# Mutations in a minibinder against segregation and condensation protein B

Target, the putative segregation and condensation protein B from Methanococcales: MKNLIGINPNQRLVAITRMYRDIAEIIDIEDYDVVNPYNNKLKERYDLLIISKGYKERVEKLNPYPIFEIKSATFNDLIDSMENLIKLNIGDKNKIKNYNETINIAQNRIKSMKYNNTIKLNSNSTFIKKIIIDLGLTLSDDGITIIPDYMANKCDINDNKDIVILKTHNYDLNTLERIENRYLQIINSINSL

Starting binder, 63 residues: MTKKEFEEMYELHNTAVGDIYPEVKKVWEKNKGKSEEERYKELGKFFFKKAIKNKDKLDKLFS

Structure prediction before any mutation:
């Protein structure tokens, strides 16, 4: 019997982007497709599209389905996104709770690290500023500037000691590992001063 | 830019900015007579210019 009236909400046809495929596996979304909905009309109809935060309006124009946006700039962003998936009854609630515990452990590991918290930092990127603030560090226009790798001109930066390049994506890492890696890159840059 | 760096940057821009395949293909074919290393260097210049123009869109990807 089709689940046309929501008798089994876990029978929804879900699509998720490649960037967050690991989440679908971790929280045990039973049946999902990996899609790229950002520039293409999808061939299938979906009950839910799970995408990166910030792109809902663009994706809706091509793919008019319900959209859930994952926030993953900080550990708390990811926890909040997972709690919202529980509210939508997407994935296994116990596995989501276990994943949130794993996220908390990673966050607590970062919070326990020692680094010079008097150093001043800067960034041209909003999400890097969020990480700097979450680390309890000071943003200042005259601080060491952290630039995301997609904004770096490697030919012009190699000899500038006041600039740090952050690798924002490593597709060999899963979602939580990417968050943790970004925090660690900033801490390690401070500790190498 | 390495081939792996290109693949990562392509996916990032294709997600955040839009369908960049035609522009990437144009840059690649324009530099057909160069070494593979030089062709990826030209793609790196393309991505840098694209990123400057589209900073706000790219910044949203991680928000």
């Amino acid at each position: 019997m089709k689940n046309l009236i929501g008798i089994n909400p876990n029978q929804r046809l879900v699509a998720i982007t490649r960037m967050y495929r690991d989440i679908a596996e971790i929280i045990d979304i039973e049946d999902y497709d990996v899609v790229n909905p950002y520039n293409n009309k999808l061939k299938e109809r979906y009950d839910l599209l799970i995408i990166s935060k910030g792109y809902k309006e663009r994706v809706e124009k091509l793919n008019p389905y319900p959209i859930f946006e994952i926030k993953s700039a900080t550990f708390n962003d990811l926890i909040d996104s997972m709690e919202n998936l529980i509210k939508l009854n997407i994935g296994d609630k116990n596995k989501i709770k276990n994943y949130n515990e794993t996220i908390n452990i990673a966050q607590n590991r970062i919070k326990s690290m020692k680094y010079n918290n008097t150093i001043k930092l800067n960034s041209n990127s909003t999400f890097i500023k969020k990480i700097i603030i979450d680390l309890g560090l000071t943003l200042s226009d005259d601080g060491i500037t952290i630039i995301p790798d997609y904004m770096a001109n490697k030919c012009d930066i190699n000899d500038n000691k006041d600039i740090v390049i952050l690798k924002t994506h490593n597709y060999d890492l899963n979602t939580l590992e990417r968050i943790e890696n970004r925090y660690l890159q900033i801490i390690n840059s401070i500790n190498s001063l | 830019m390495t081939k792996k760096e290109f693949e990562e940057m392509y996916e990032l821009h294709n997600t955040a900015v839009g369908d960049i395949y035609p522009e990437v293909k144009k840059v690649w074919e324009k530099n057909k007579g160069k070494s593979e290393e030089e062709r990826y260097k030209e793609l790196g210049k393309f991505f840098f210019k694209k990123a400057i123009k589209n900073k706000d869109k790219l910044d949203k990807l991680f928000s």

In the starting complex, binder helix 1 runs past target Tyr38, Tyr150 and Tyr171 and forms salt bridges with Arg18, Lys154, Lys167 and Asp172. Helix 3 covers target Asn124 to Thr126 and Tyr150 to Asn153, and the C-terminal loop reaches a pocket lined by target Phe127, His169 and Arg182.

All structures and binding outcomes here are computed, not measured. Each mutant is built on and compared with the best design so far, called the reference. Mutated residues belong to the binder, and their contact partners to the target.

## Glutamate 11 to aspartate, leucine 12 to proline

In helix 1, Glu11 pairs with Arg18 and touches Tyr171, while Leu12 rests on Tyr150 and His169. Compared with the reference, the mutations produce far looser predicted binding. No reliable pose emerges, plausibly because proline disrupts the helix.

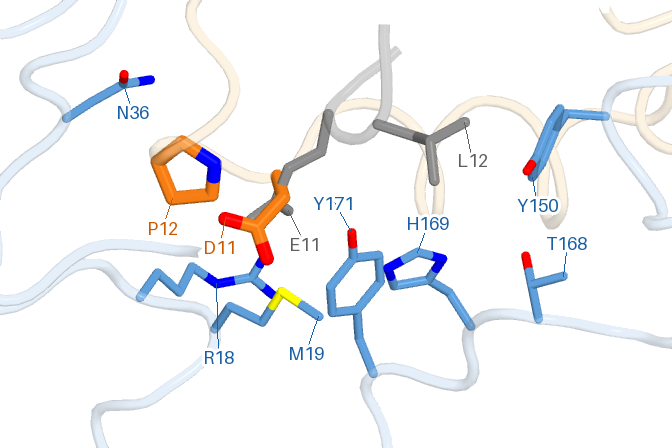
Leucine 12 to proline and glutamate 11 to aspartate, overlaid on the reference pose, with old side chains gray, new ones orange and target residues, including Arg18 and Tyr150, blue. Each close-up shows one of several predicted models, with close polar atoms joined by dashes; a bond that most other predictions lack is treated as absent in the text.

## Alanine 51 to tryptophan, aspartate 59 to serine

Consider helix 3, where Ala51 touches Tyr150 and Asp59 hydrogen-bonds to Ser125 and Thr126. The mutant's predicted affinity is sharply lowered. Its placement is uncertain, but tryptophan may be too large for the alanine's space.

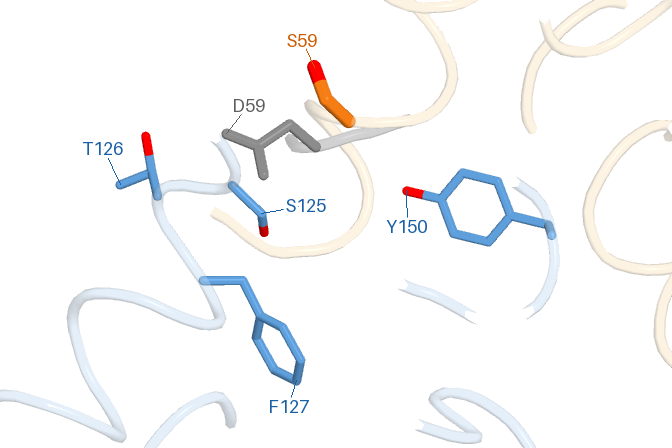
Aspartate 59 to serine, near target Ser125 and Thr126.

## Methionine 9 to glutamate, lysine 55 to histidine

Met9 in helix 1 lies against Tyr150, and Lys55 in helix 3 touches Met151 and bonds to the Asn124 backbone. The computed verdict is neutral, and the reference stays. Glu9 trades its packing for a hydrogen bond to His169, and His55 bonds to Ser125, exchanges that apparently balance out.

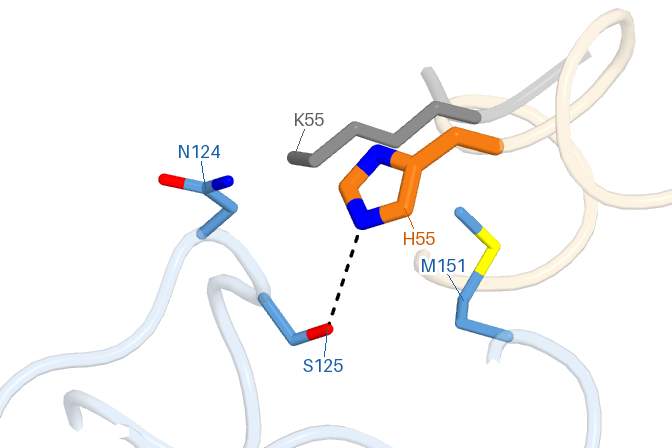
Lysine 55 to histidine, near target Asn124, Ser125 and Met151.

## Phenylalanine 48 to tyrosine, phenylalanine 62 to serine

Phe48 in helix 3 covers Met151, Ala152 and Asn153, while Phe62 fills the pocket. This form is predicted to perform better and becomes the reference. Tyr48 keeps the same partners, and Ser62 hydrogen-bonds to His169 and Arg182. These polar groups may compensate for the lost ring, although either mutation could supply the gain.

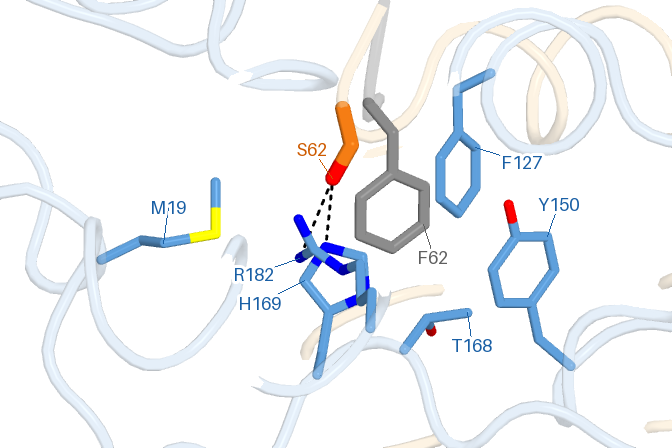
Phenylalanine 62 to serine, among target Phe127, His169 and Arg182.

## Leucine 58 to methionine, aspartate 59 to alanine

Leu58 in helix 3 contacts Tyr150, and Asp59 hydrogen-bonds to Thr126. As a result of the mutations, predicted affinity decreases greatly. Met58 additionally reaches Met151, but Ala59 holds Thr126 only through its backbone, so losing the carboxylate may be the cost.

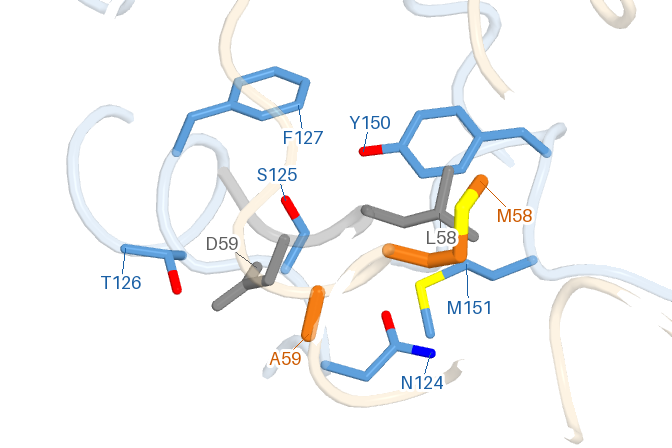
Aspartate 59 to alanine and leucine 58 to methionine, near target Thr126 and Tyr150.

## Aspartate 19 to alanine, leucine 58 to phenylalanine

The binder is altered at loop residue Asp19, whose backbone bonds to Asn39, and at Leu58, beside Tyr150. Its modelled grip is greatly loosened. Both new residues keep those partners, so the local contacts do not explain the drop, though binder Ala51 loses target Met151.

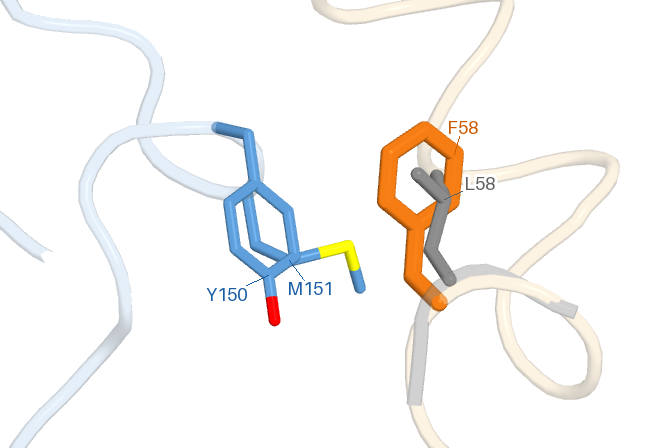
Leucine 58 to phenylalanine, beside target Tyr150 and Met151.

## Alanine 51 to tryptophan, aspartate 59 to tyrosine

In the reference, Ala51 touches Met151 and Asp59 bonds to Thr126. The mutations produce far looser predicted binding, with no dependable pose. Crowding is plausible, but both Trp51 mutants also remove Asp59, so the causes cannot be separated.

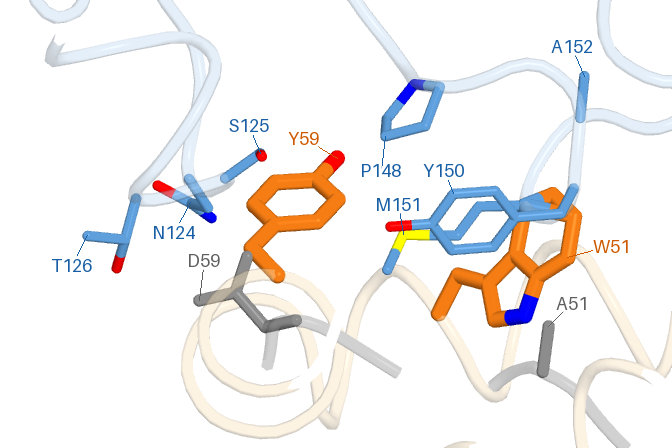
Aspartate 59 to tyrosine and alanine 51 to tryptophan, near target Thr126 and Met151.

## Glutamate 8 to aspartate, serine 62 to tyrosine

Consider Glu8 in helix 1, which pairs with Lys167, and Ser62, which bonds to His169 and Arg182. With both mutated, predicted affinity is lowered. Asp8 keeps the salt bridge, and Tyr62 enters the pocket, bonding to His169 and the Thr168 backbone. The cost may lie elsewhere, as binder Thr15 and Ala51 lose contact with target Tyr55 and Met151.

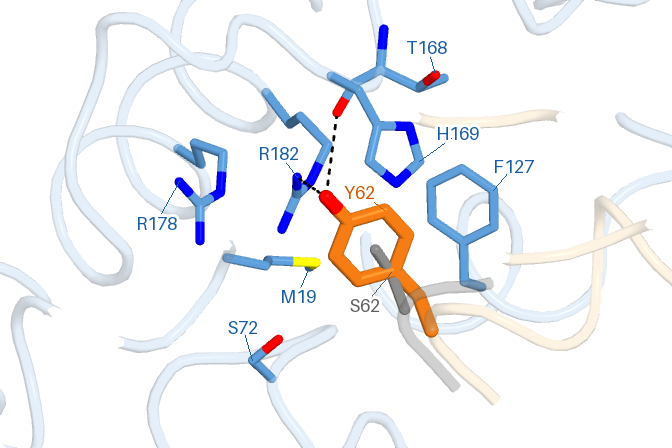
Serine 62 to tyrosine, among target Phe127, Thr168, His169 and Arg182.

## Threonine 15 to tyrosine, valine 17 to glutamate

Both helix 1 residues bond to Arg58 through their backbones, and Thr15 sits against Tyr38 and Tyr55. The computed verdict is strongly unfavorable. The mutant cannot be placed reliably, perhaps because another ring does not fit beside those tyrosines.

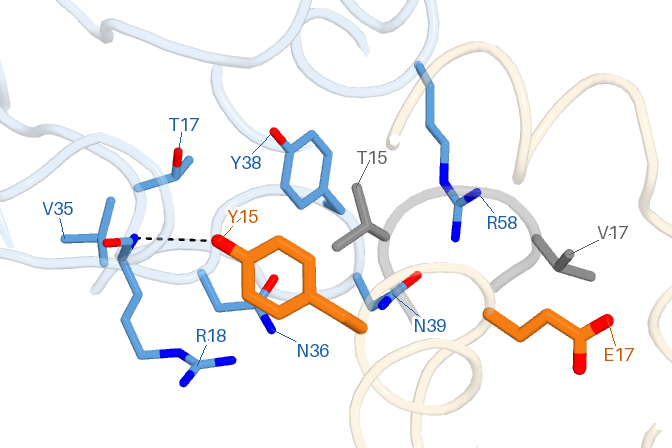
Threonine 15 to tyrosine and valine 17 to glutamate, near target Tyr38 and Arg58.

## Leucine 12 to valine, serine 62 to phenylalanine

Leu12 contacts Tyr150 and His169, and Ser62 hydrogen-bonds within the pocket. This form is predicted to outperform the reference, and both mutations are carried forward. Val12 keeps its partners with less bulk, while Phe62 lies against Met19, Ala73, Phe127, His169 and Arg182. Since removing Phe62 also accompanied a gain, the pocket seems to accept either residue, and valine may contribute here.

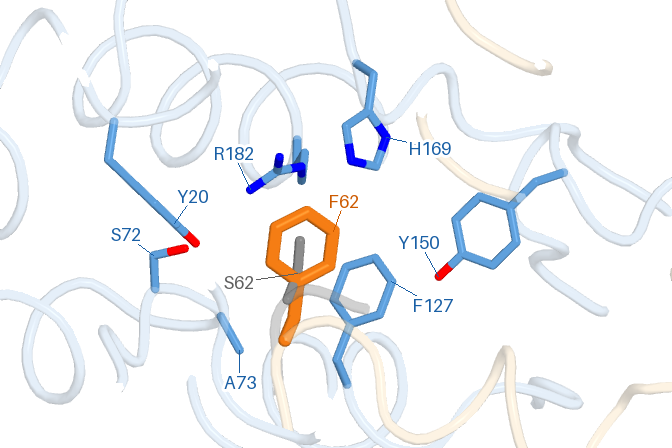
Serine 62 to phenylalanine, among target Ala73, Phe127, His169 and Arg182.

## Tyrosine 21 to glutamate, serine 63 to leucine

Tyr21 in helix 2 has no stable target contact, and terminal Ser63 only grazes Lys53, Gly54, Lys71 and Lys130. With these mutations, predicted affinity increases, giving a new reference.

Leu63 takes over the pocket, and its backbone bonds to Tyr20 and Ser72. Binder Phe62 moves onto target Lys53, Lys71, Asp77 and Lys130. Engaging both hydrophobic side chains probably helps, although Glu21, still off the interface, may act indirectly.

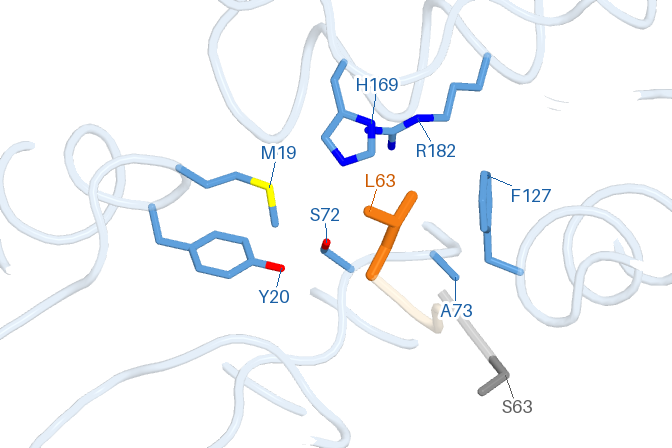
Serine 63 to leucine, with the earlier binder overlaid on the new pose, near target Ser72, Phe127 and Arg182.

## Histidine 13 to aspartate, aspartate 19 to asparagine

The binder is altered at His13 in helix 1, which brushes Tyr150, and at Asp19, beside Asn39. Its predicted grip is much weakened. Asn19 preserves the Asn39 contacts and Asp13 has no steady partner. Binder Glu8 and Asn14 lose hydrogen bonds to target Tyr171 and Asn36, suggesting a shift of helix 1.

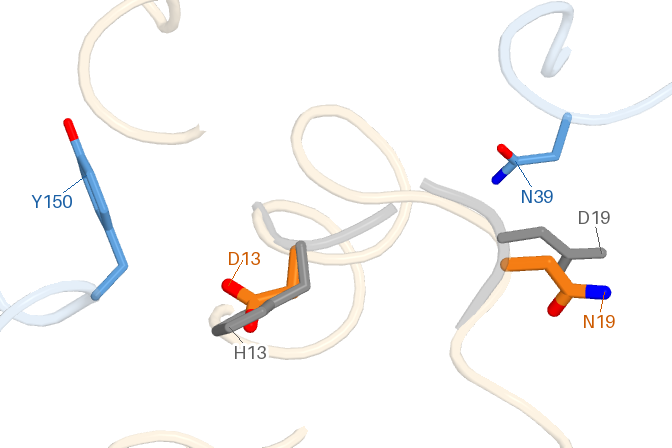
Aspartate 19 to asparagine and histidine 13 to aspartate, near target Asn39 and Tyr150.

## Threonine 15 to asparagine, leucine 61 to phenylalanine

Thr15 touches Tyr38 and Tyr55, and Leu61 in the terminal loop touches Phe127. The mutations produce far looser computed binding. Asn15 bonds to Asn36 but loses Tyr55, and Phe61 leaves Phe127 for Met19, Ser52, Tyr55 and His169. The new contacts apparently cannot replace the original packing.

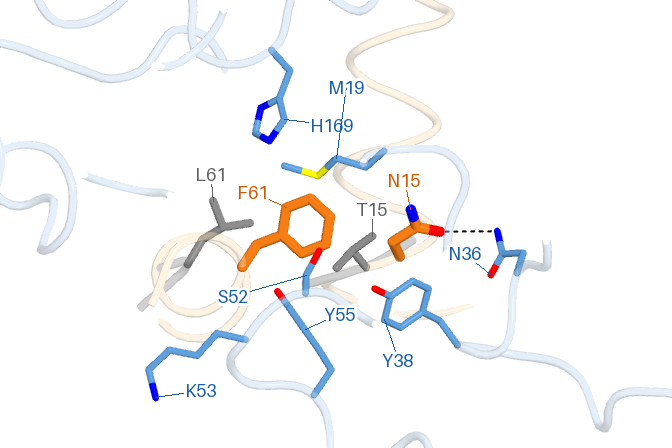
Leucine 61 to phenylalanine and threonine 15 to asparagine, near target Asn36, Tyr38 and Tyr55.

## Tyrosine 48 to phenylalanine, leucine 61 to phenylalanine

Consider Tyr48, on Ala152 and Asn153, and Leu61, on Phe127. Mutating both lowers predicted affinity. Phe48 keeps the same partners, while Phe61 again leaves Phe127, now for Tyr55, Tyr150 and His169. This casts suspicion on Phe61, though the lost hydroxyl may also matter.

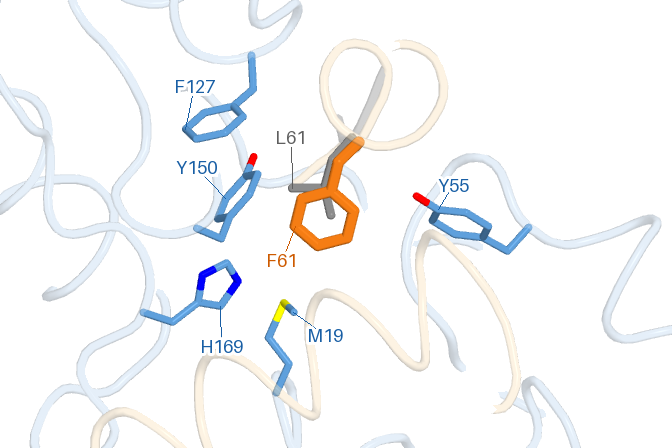
Leucine 61 to phenylalanine, among target Tyr55, Phe127 and Tyr150.

## Tyrosine 48 to glutamate, leucine 58 to tyrosine

Tyr48 covers Ala152 and Asn153, and Leu58 covers Tyr150 and Met151. The predicted verdict is strongly unfavorable. Glu48 touches Asn153 and Lys154 without forming a salt bridge, and Tyr58 retains leucine's partners. Losing one ring and crowding in another could both be costly.

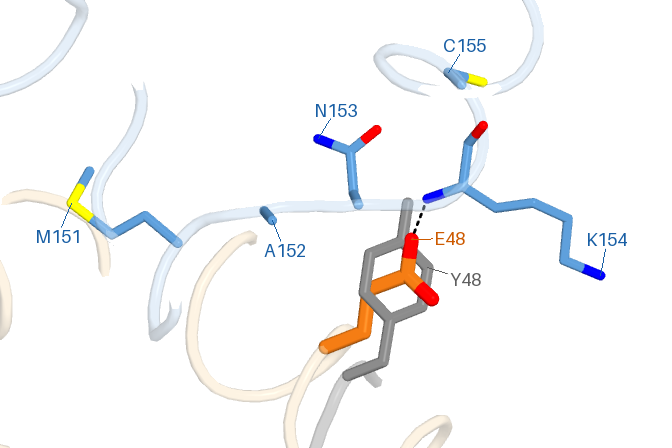
Tyrosine 48 to glutamate, near target Ala152, Asn153 and Lys154.

## Methionine 9 to asparagine, valine 12 to leucine

Both residues rest on Tyr150, and Val12 also meets His169. This form is predicted to perform far worse than the reference. Asn9 scarcely reaches Tyr150 and Leu12 loses His169, suggesting poorer nonpolar cover of these rings.

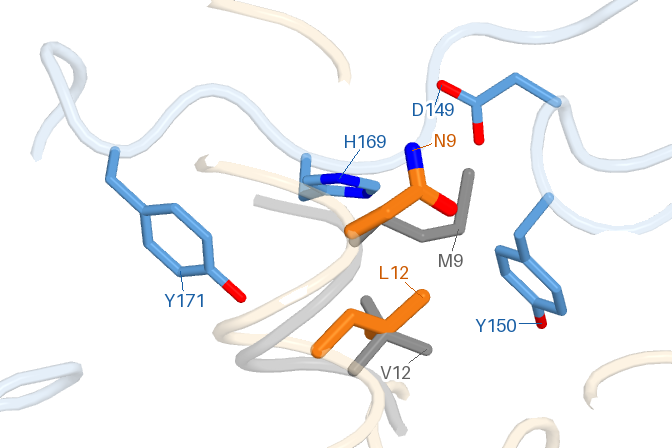
Valine 12 to leucine and methionine 9 to asparagine, near target Tyr150 and His169.

## Final design and target preferences

The best design carries leucine 12 to valine, tyrosine 21 to glutamate, phenylalanine 48 to tyrosine and serine 63 to leucine. It is predicted to bind far better than the start, with a confidently modelled interface.

Final binder: MTKKEFEEMYEVHNTAVGDIEPEVKKVWEKNKGKSEEERYKELGKFFYKKAIKNKDKLDKLFL

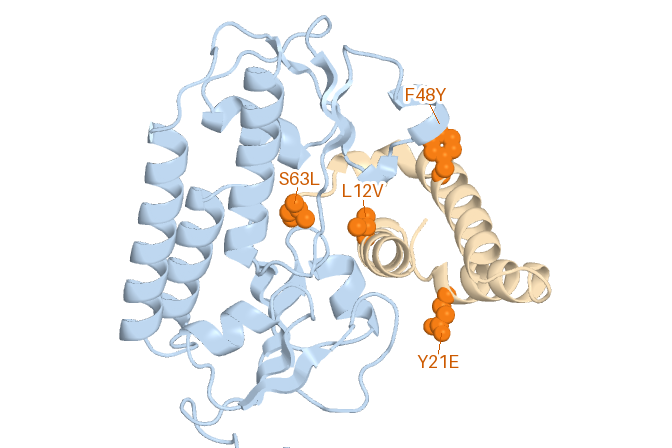
The final complex, with the target pale blue, the binder pale orange and side chains that differ from the start as orange spheres.

Because mutations come in pairs, individual preferences remain inferences. The predictions favor nonpolar binder residues on target Tyr150 and Met151: Met9, a compact Val12, a small Ala51 and an aliphatic Leu58, with aromatic Tyr48 alongside. They also favor a hydrophobic tail, with Leu61 on target Phe127, Leu63 in the pocket and Phe62 on the neighboring lysine-rich surface.

Around this core, the favored binder keeps salt bridges from Lys4, Glu5 and Glu8 to target Asp172, Lys154 and Lys167, a small Thr15 against target Tyr38 and Tyr55, and Asp19 and Asp59 beside target Asn39 and Thr126. The predictions argue against proline in helix 1, aromatic residues at binder positions 15, 51, 58 and 61, new acids at 13, 17 and 48, and replacing Asp19 or Asp59.